The target was a PqqD family protein from Pseudonocardiaceae: MRVRLEQPLTAEVDAEGRLMLIVPGTGASFRFEAEHTGMWIALRRHGGRLDEASRALARRWDVELSAVREDLGRWVSHLCAIGLAHLD

The starting binder was a nanobody: QVQLQESGGGLVQPGGSLRLSCAASGFTFSDYDMSWVRQAPGEGREWVSDISGSDGSTFYADSVKGRFTIARDNVKNTLYLLMDSLKSDDTAVYYCARDGFFGLDLAGFFEHWGQGTQVTVSS

The two are predicted to dock like this:
């Protein structure tokens, strides 16, 4: 299963590491937490493939794969619900 | 103590090129993913690119894809950003950053930053 963006996004990070995704055309912005920055980078690095991103995050964060898969899946569902992404 | 020091910034004309360097010390460089992040005047810090410590795989923000190349030298403990075809929109302070870990302490994702190097692209 692969996450695809509906359009290009600008990703910004604040001093605390928190993620903000910005739609360049409208300037609409969406704020997230620092763990979502890690999730964003993992998804982009792995071409949106949820399995590969989840395994990389579990390894890097030293946490259970099932917990990461659940958290990443929940966040991806949210991105889809607000119209930023879809699943292939 | 983790230290990151960027260099290589400067004033360049549109279409020009620069190579940024980031000297790393105080940690086992090859164990960590590394990123470049930039901040234009009055803007937030835009994530630009990253490179894996384990397999060297790379990723780029759409705004720089095809123009910028991230690289690392694990012998010299140095991260690079090769910037070609520079545009005025690339004007920013460029920071290198080491990826953070969340498992023990939920501090920010990028726990360690350099001081930044200024890149100015003006016609």
């Amino acid at each position: 299963m692969r996450v695809r963006l509906e359009q290009p996004l600008t990703a910004e990070v604040d001093a605390e590491g928190r993620l903000m995704l910005i739609v360049p055309g409208t300037g609409a912005s969406f704020r997230f937490e620092a763990e979502h920055t890690g999730m964003w980078i993992a998804l982009r690095r792995h071409g949106g493939r949820l399995d590969e991103a989840s395994r990389a995050l579990a390894r890097r964060w030293d946490v259970e794969l099932s917990a990461v898969r659940e958290d990443l899946g929940r966040w991806v569902s949210h991105l889809c619900a607000i119209g930023l992404a879809h699943l292939d | 103590q983790v230290q990151l020091q960027e260099s290589g910034g400067g004033l360049v004309q549109p279409g020009g090129s620069l190579r940024l360097s980031c000297a790393a010390s105080g940690f086992t460089f090859s164990d960590y993913d590394m990123s470049w992040v930039r901040q234009a005047p009055g803007e937030g810090r835009e994530w630009v690119s990253d490179i894996s410590g384990s397999d060297g795989s790379t990723f780029y923000a759409d705004s720089v894809k095809g123009r910028f190349t991230i690289a690392r030298d694990n012998v010299k403990n140095t991260l690079y950003l090769l910037m070609d075809s520079l545009k005025s929109d690339d004007t920013a302070v460029y920071y290198c950053a080491r990826d953070g870990f969340f498992g023990l302490d939920l501090a920010g994702f990028f726990e360690h930053w350099g001081q930044g190097t200024q890149v100015t692209v003006s016609s």

The site combined a target strand around A11 and V13 with a helical surface, where hydrophobic I41 lay near arginines R44, R45 and R60. The nanobody's framework paired with the strand through backbone hydrogen bonds, while its loops (CDR1, CDR2 and CDR3) brought aspartates and phenylalanines to the helices. Numbering is sequential along each chain and follows no antibody scheme; every substitution was in the binder. All structures and shifts in binding were computed, and none was checked by experiment.

The first variant, S57K/G108A, changed a CDR2 serine that grazed target R45 and a CDR3 glycine that grazed target E16 and A34. The modelled interaction stayed about the same. A108 rested against target E16, K57 remained peripheral, and binder F110 lost contact with target I41, so small gains and losses may have cancelled.

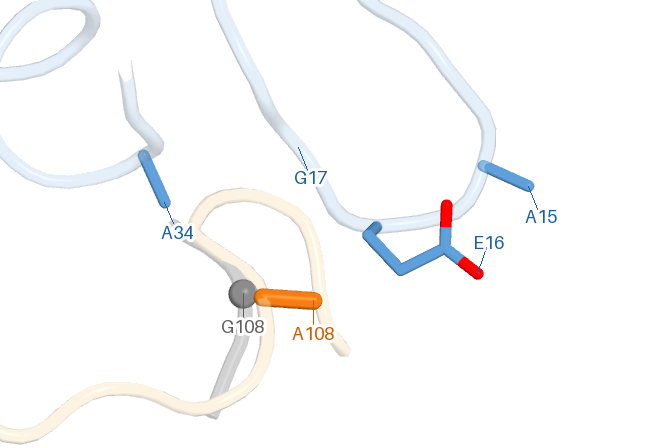
G108A near target A15, E16, G17 and A34, with the old side chain gray, the new one orange and target residues blue. In every panel, a dashed line is a polar contact in that particular model; only those that persist from model to model count as bonds in the text.

F109Y/F110E altered two CDR3 rings: F109 lay against target T37, G38 and I41, and F110 against V13 and I41. The modelled interaction got weaker, and the binder could not be placed reliably. A charge on that hydrophobic patch was a plausible cause, though the substitutions were not separated.

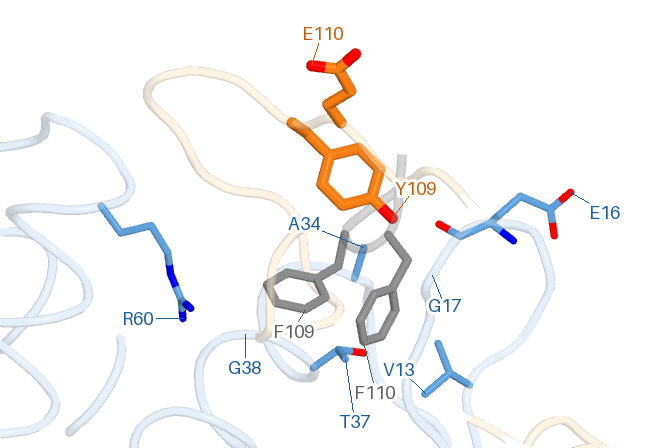
F109Y/F110E overlaid on the earlier pose, with target V13, T37, G38 and neighbours.

D50W replaced a CDR2 aspartate that formed a salt bridge with target R45. The result was a weaker modelled interaction with no dependable binding position. Tryptophan cannot pair charges with arginine, and its bulk may have fitted poorly.

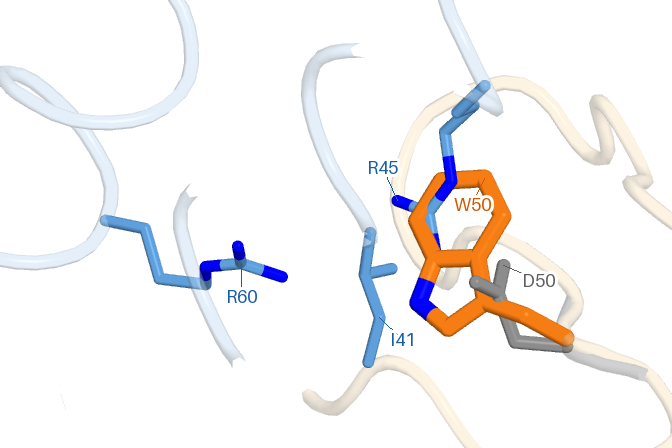
D50W overlaid on the earlier pose, with target I41, R45 and R60.

In CDR1, D33T changed an aspartate that leaned on target R45 and formed salt bridges with both R45 and R60. The modelled interaction weakened and the placement became uncertain, suggesting that the starting design relied on this aspartate's charge or shape.

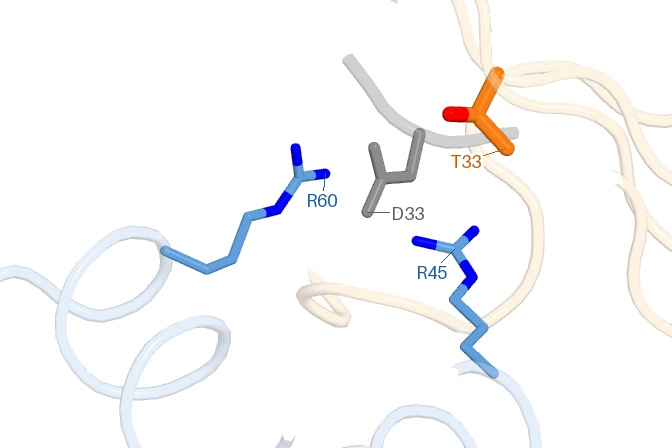
D33T beside target R45 and R60.

D33W/F101Y/G103Y changed the same aspartate along with two CDR3 residues: F101, which rested on target R60, and G103, which brushed target W61. The modelled interaction became far weaker. No trustworthy contacts emerged, but lost salt bridges and crowding by large rings could both have contributed.

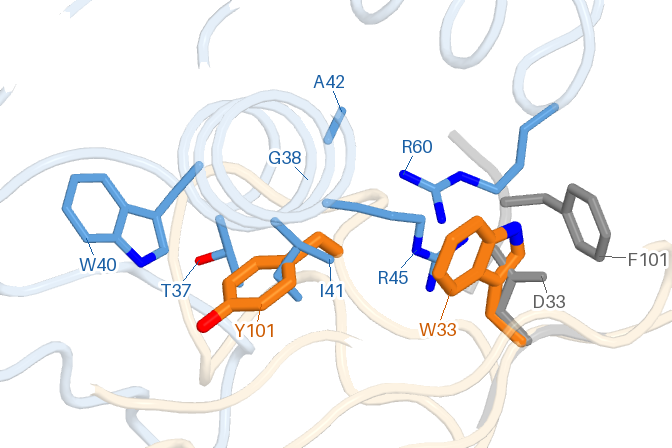
F101Y and D33W overlaid on the earlier pose, with target I41, R45, R60 and neighbours.

D99T/G100S/F109Y lay entirely in CDR3, where D99 skimmed target R45, G100 had no lasting contact, and F109 covered target T37, G38 and I41. Modelled strength was essentially unchanged. Neither T99 nor S100 held the target, and Y109 only brushed target E16, G17 and A34. These sparser contacts did not explain the tolerance.

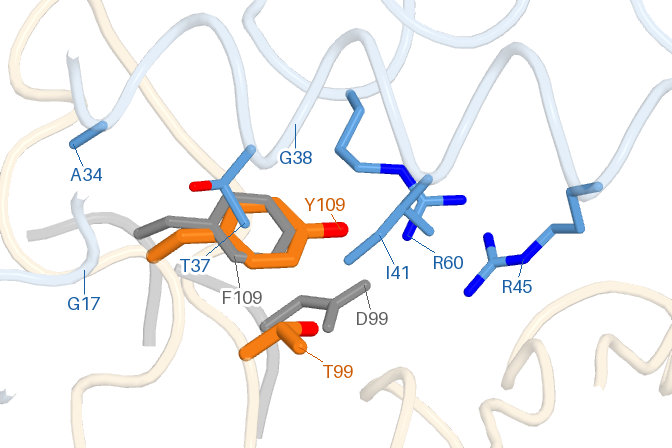
F109Y and D99T with target T37, G38, I41, R45 and neighbours.

F101L/F110N removed the ring on target R60 and the ring on target V13 and I41. This weakened the modelled interaction and left the arrangement unresolved. Either smaller side chain might have covered its patch less well, and asparagine is also polar.

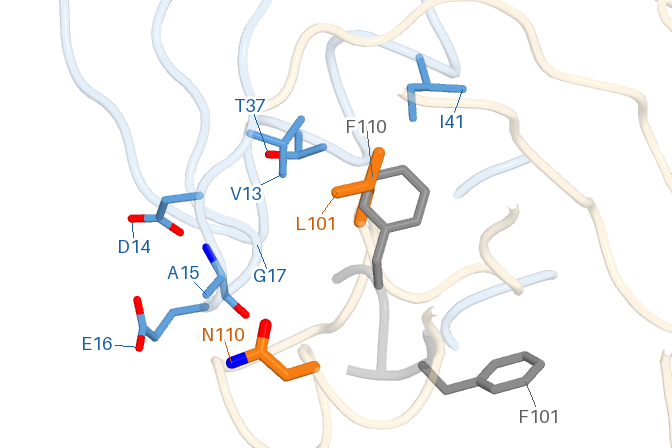
F101L/F110N overlaid on the earlier pose, with target V13, T37, I41 and neighbours.

G53S/F110T paired a change at a CDR2 glycine lacking stable target contacts with another replacement of the ring on target V13 and I41. The modelled interaction was weaker, with no settled placement. Every polar replacement of F110 so far had accompanied a loss, hinting at a need for hydrophobic bulk, although none came alone.

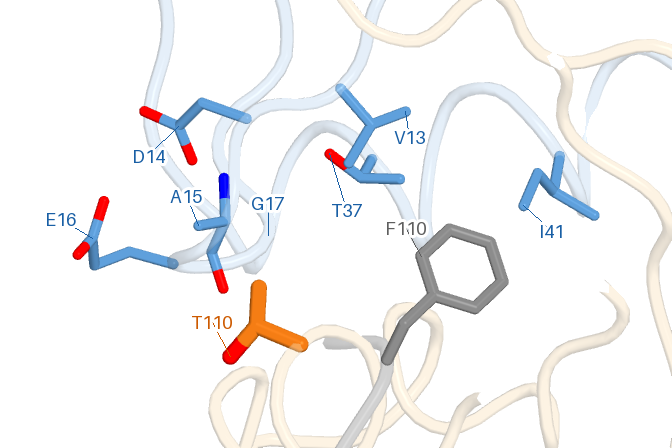
F110T overlaid on the earlier pose, with target V13, T37, I41 and neighbours.

D50M put a flexible, uncharged side chain in place of the aspartate paired with target R45. The modelled interaction weakened, and its geometry was uncertain. Since methionine and tryptophan both did this, the missing charge seemed a better explanation than bulk alone.

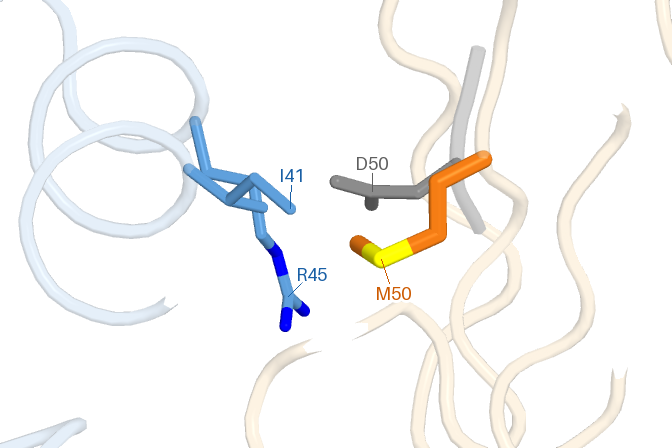
D50M beside target I41 and R45.

D33Q/I51W/F102Y changed the aspartate bridging target R45 and R60, plus I51 in CDR2 and F102 in CDR3, which lightly touched target R45 and W61 respectively. A weaker modelled interaction followed, so the starting design remained the best design so far. Without a reliable structure, lost charge and added bulk were both possible causes.

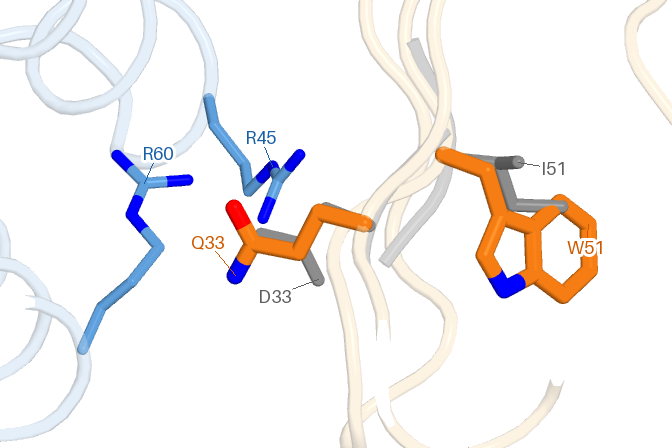
D33Q and I51W overlaid on the earlier pose, with target R45 and R60.

F59P/F101G/F109Y changed three phenylalanines: F59 in CDR2 against target R44 and R45, F101 against target R60, and F109 against target T37, G38 and I41. The modelled interaction got far stronger, and all three substitutions were carried forward. P59 and Y109 kept their predecessors' partners, while G101 only grazed target W61.

Nearby, binder D50 now touched target I41, binder S57 settled against target R45, and binder Y60 made a backbone hydrogen bond to target R44. Binder D33 and F110 lost their packing against target R45 and I41 respectively. A smaller residue at 59 may have let CDR2 approach more closely, but this variant alone could not assign credit.

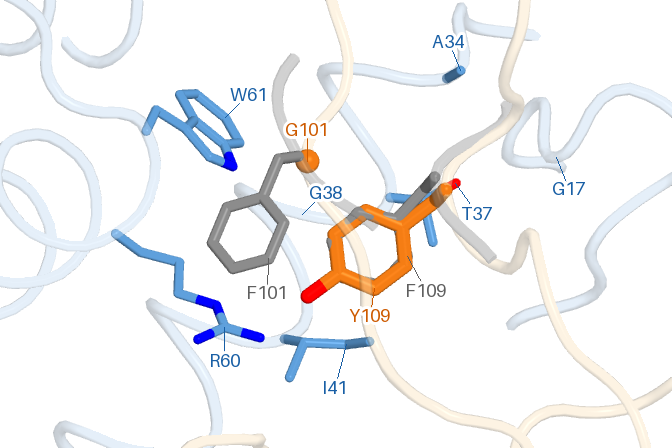
F109Y and F101G with target T37, G38, I41, R60, W61 and neighbours.

On this new background, Y32D/D33E/S57E changed a CDR1 tyrosine lying on target R60, the aspartate paired with target R45, and the serine against that same arginine. The modelled interaction held about level. Binder D32 formed a salt bridge with target R60, E33 with target R45 and R60, and D55 with target R45 and R59, while E57 bonded to target R45 backbone to backbone. The cost of stripping water from these charges may have offset the extra pairing.

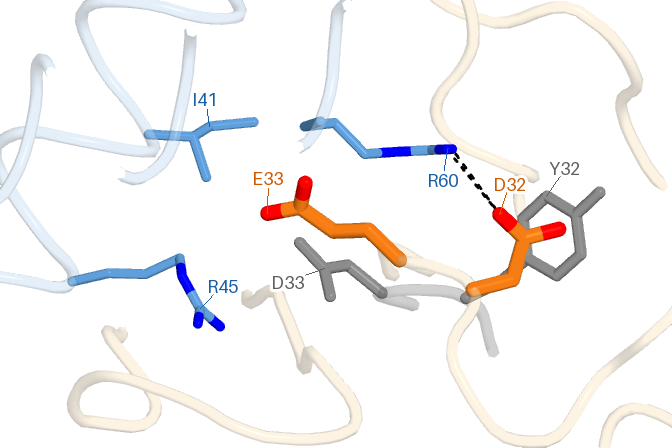
D33E and Y32D with target I41, R45 and R60.

D33N swapped the aspartate paired with target R45 for its neutral counterpart. There was little change in the modelled interaction. N33 only skimmed target R45 and R60, while binder F102 gained contact with target R60. The salt bridge appeared dispensable here, perhaps because asparagine kept the shape or because the new CDR2 contacts compensated.

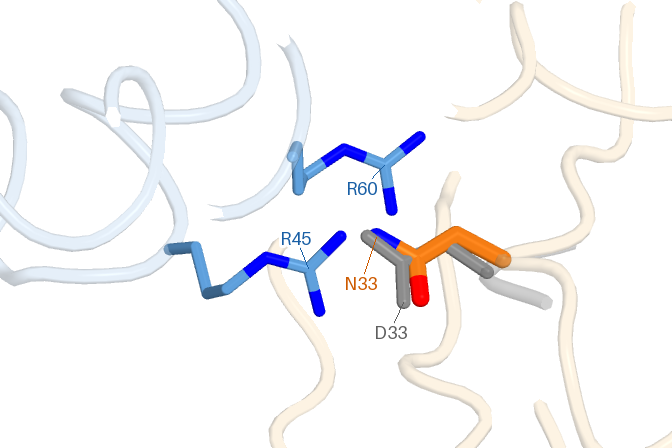
D33N beside target R45 and R60.

P59F/D99E restored the ring where proline met target R44 and R45, and lengthened an aspartate that skimmed target I41, R45 and R60. The modelled interaction became far weaker, even though E99 reached target I41 and formed salt bridges with R45 and R60. F59 touched the same arginines as proline, but the contacts recently gained by binder D50, S57 and Y60 vanished, consistent with the ring holding that region away.

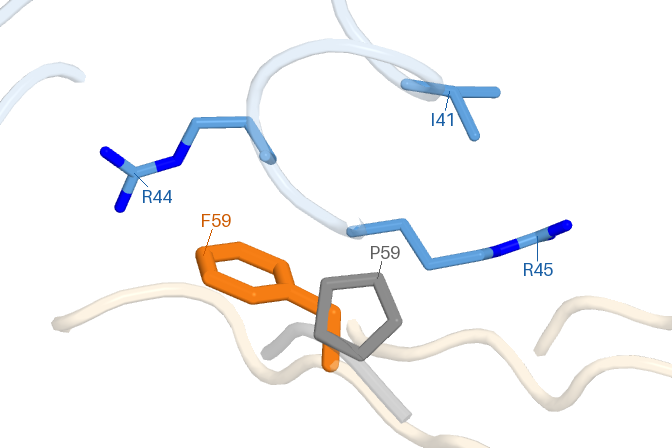
P59F beside target I41, R44 and R45.

D33E/F110Y lengthened the acid paired with target R45 and added a hydroxyl to the ring on target V13 and T37. The modelled interaction weakened. E33 kept the salt bridge, while Y110 retained target V13 but lost T37. Binder W47 and Y109 gained contacts with target A11 and G17. Since D33E had been tolerated in another combination, the hydroxyl was the likelier cause.

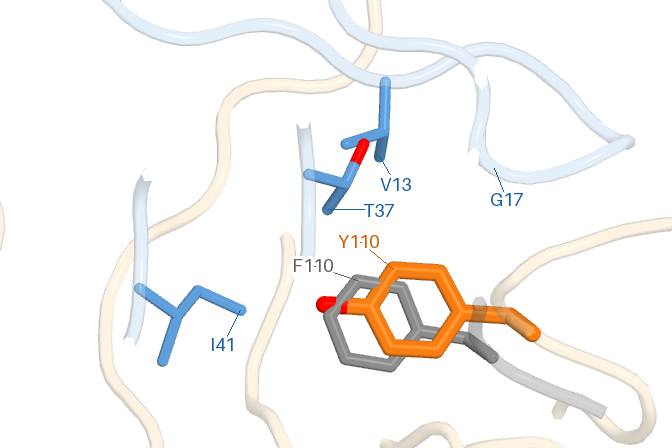
F110Y with target V13, G17, T37 and I41.

P59E placed an acid where proline rested on target R44 and R45. It made the modelled interaction far weaker. Yet E59 kept both contacts and added a salt bridge to target R44, so the contacts did not explain the loss. Size or backbone shape may have mattered more here than complementary charge.

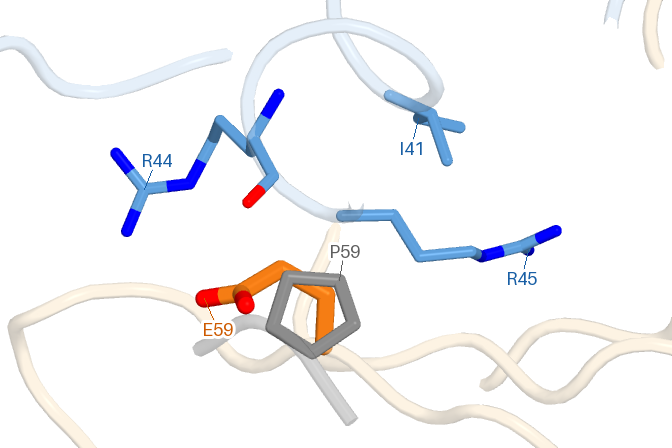
P59E beside target I41, R44 and R45.

G101F/G108D gave side chains to two CDR3 glycines, the first grazing target W61 and the second target E16 and G17. The modelled interaction got stronger, making this the best design so far. F101 again lay on target R60, and D108 met target E16. Binder G100 gained a backbone hydrogen bond to target R60, while Y109 bonded to the backbone of target E16 and touched G17. The pair may have seated CDR3 better, as aromatic rings stack well on arginine, but their contributions were not isolated.

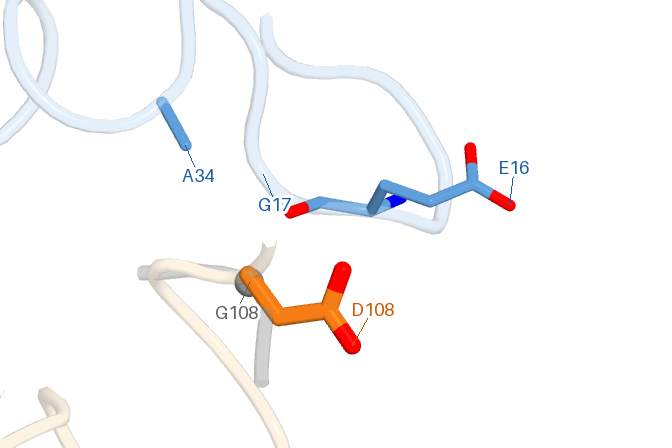
G108D with target E16, G17 and A34.

D33M/Y109G replaced the aspartate bridging target R45 and R60, and a tyrosine that spanned target G17, A34, T37, G38 and I41 while hydrogen bonding to E16 and R60. The modelled interaction was far weaker, with no reliable placement. Given the earlier tolerance of D33N, losing the broad tyrosine surface probably mattered, though methionine may also have hurt.

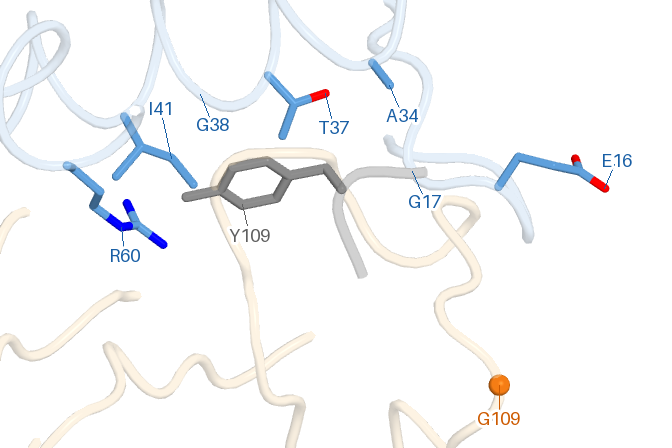
Y109G overlaid on the earlier pose, with target E16, G17, A34, T37, G38, I41 and R60.

P59G removed the proline ring lying against target R44 and R45. The modelled interaction strengthened, and the substitution was kept. G59 only brushed those arginines and binder S57 lost a hydrogen bond to target R45, but framework W47 now reached target R44. Glycine plausibly made room, fitting the poorer results with larger phenylalanine and glutamate.

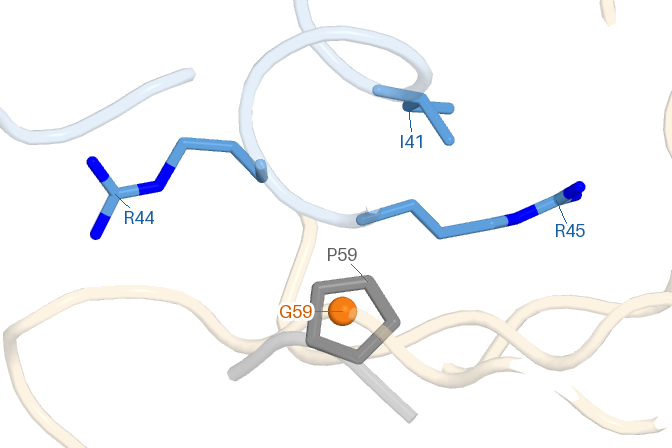
P59G beside target I41, R44 and R45.

That variant was the best overall, carrying F59G/G108D/F109Y relative to the start, with a far stronger modelled interaction and a confidently predicted interface: QVQLQESGGGLVQPGGSLRLSCAASGFTFSDYDMSWVRQAPGEGREWVSDISGSDGSTGYADSVKGRFTIARDNVKNTLYLLMDSLKSDDTAVYYCARDGFFGLDLADYFEHWGQGTQVTVSS

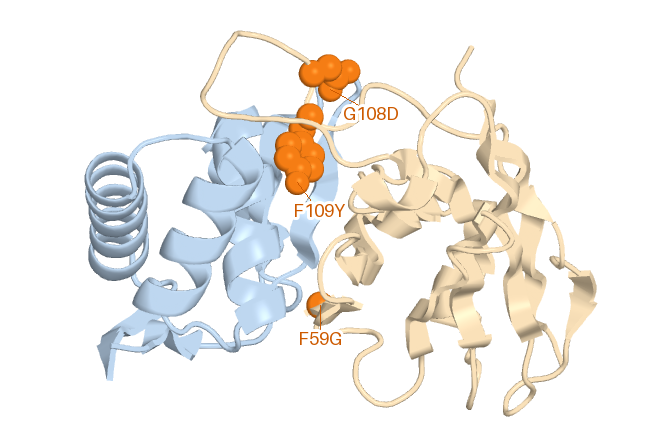
The whole final complex, with the target pale blue, the binder pale orange and side chains that differ from the start as orange spheres.

For this target, the predictions favored a binder whose framework R45 and W47 paired with the backbone of target V13 and A11, and whose acids met the arginines: D50 with target R45, D62 with target R44, and D33 with target R45 and R60. The case for charge was clearest at binder position 50, whereas 33 accepted asparagine in one background. In CDR3, they favored phenylalanine at 101 against target R60, an aromatic ring at 109 over target T37, G38 and I41, and phenylalanine at 110 against target V13. Binder D108, never tested alone, added a hydrogen bond to the backbone of target G17.

Binder position 59 did best when small, with glycine ahead of proline. The predictions argued against large side chains there, hydrophobic replacements at 50 and, less directly, polar groups at 110. They also gave no reason to add acids simply because arginines were near, since extra salt bridges did not by themselves strengthen the modelled interaction.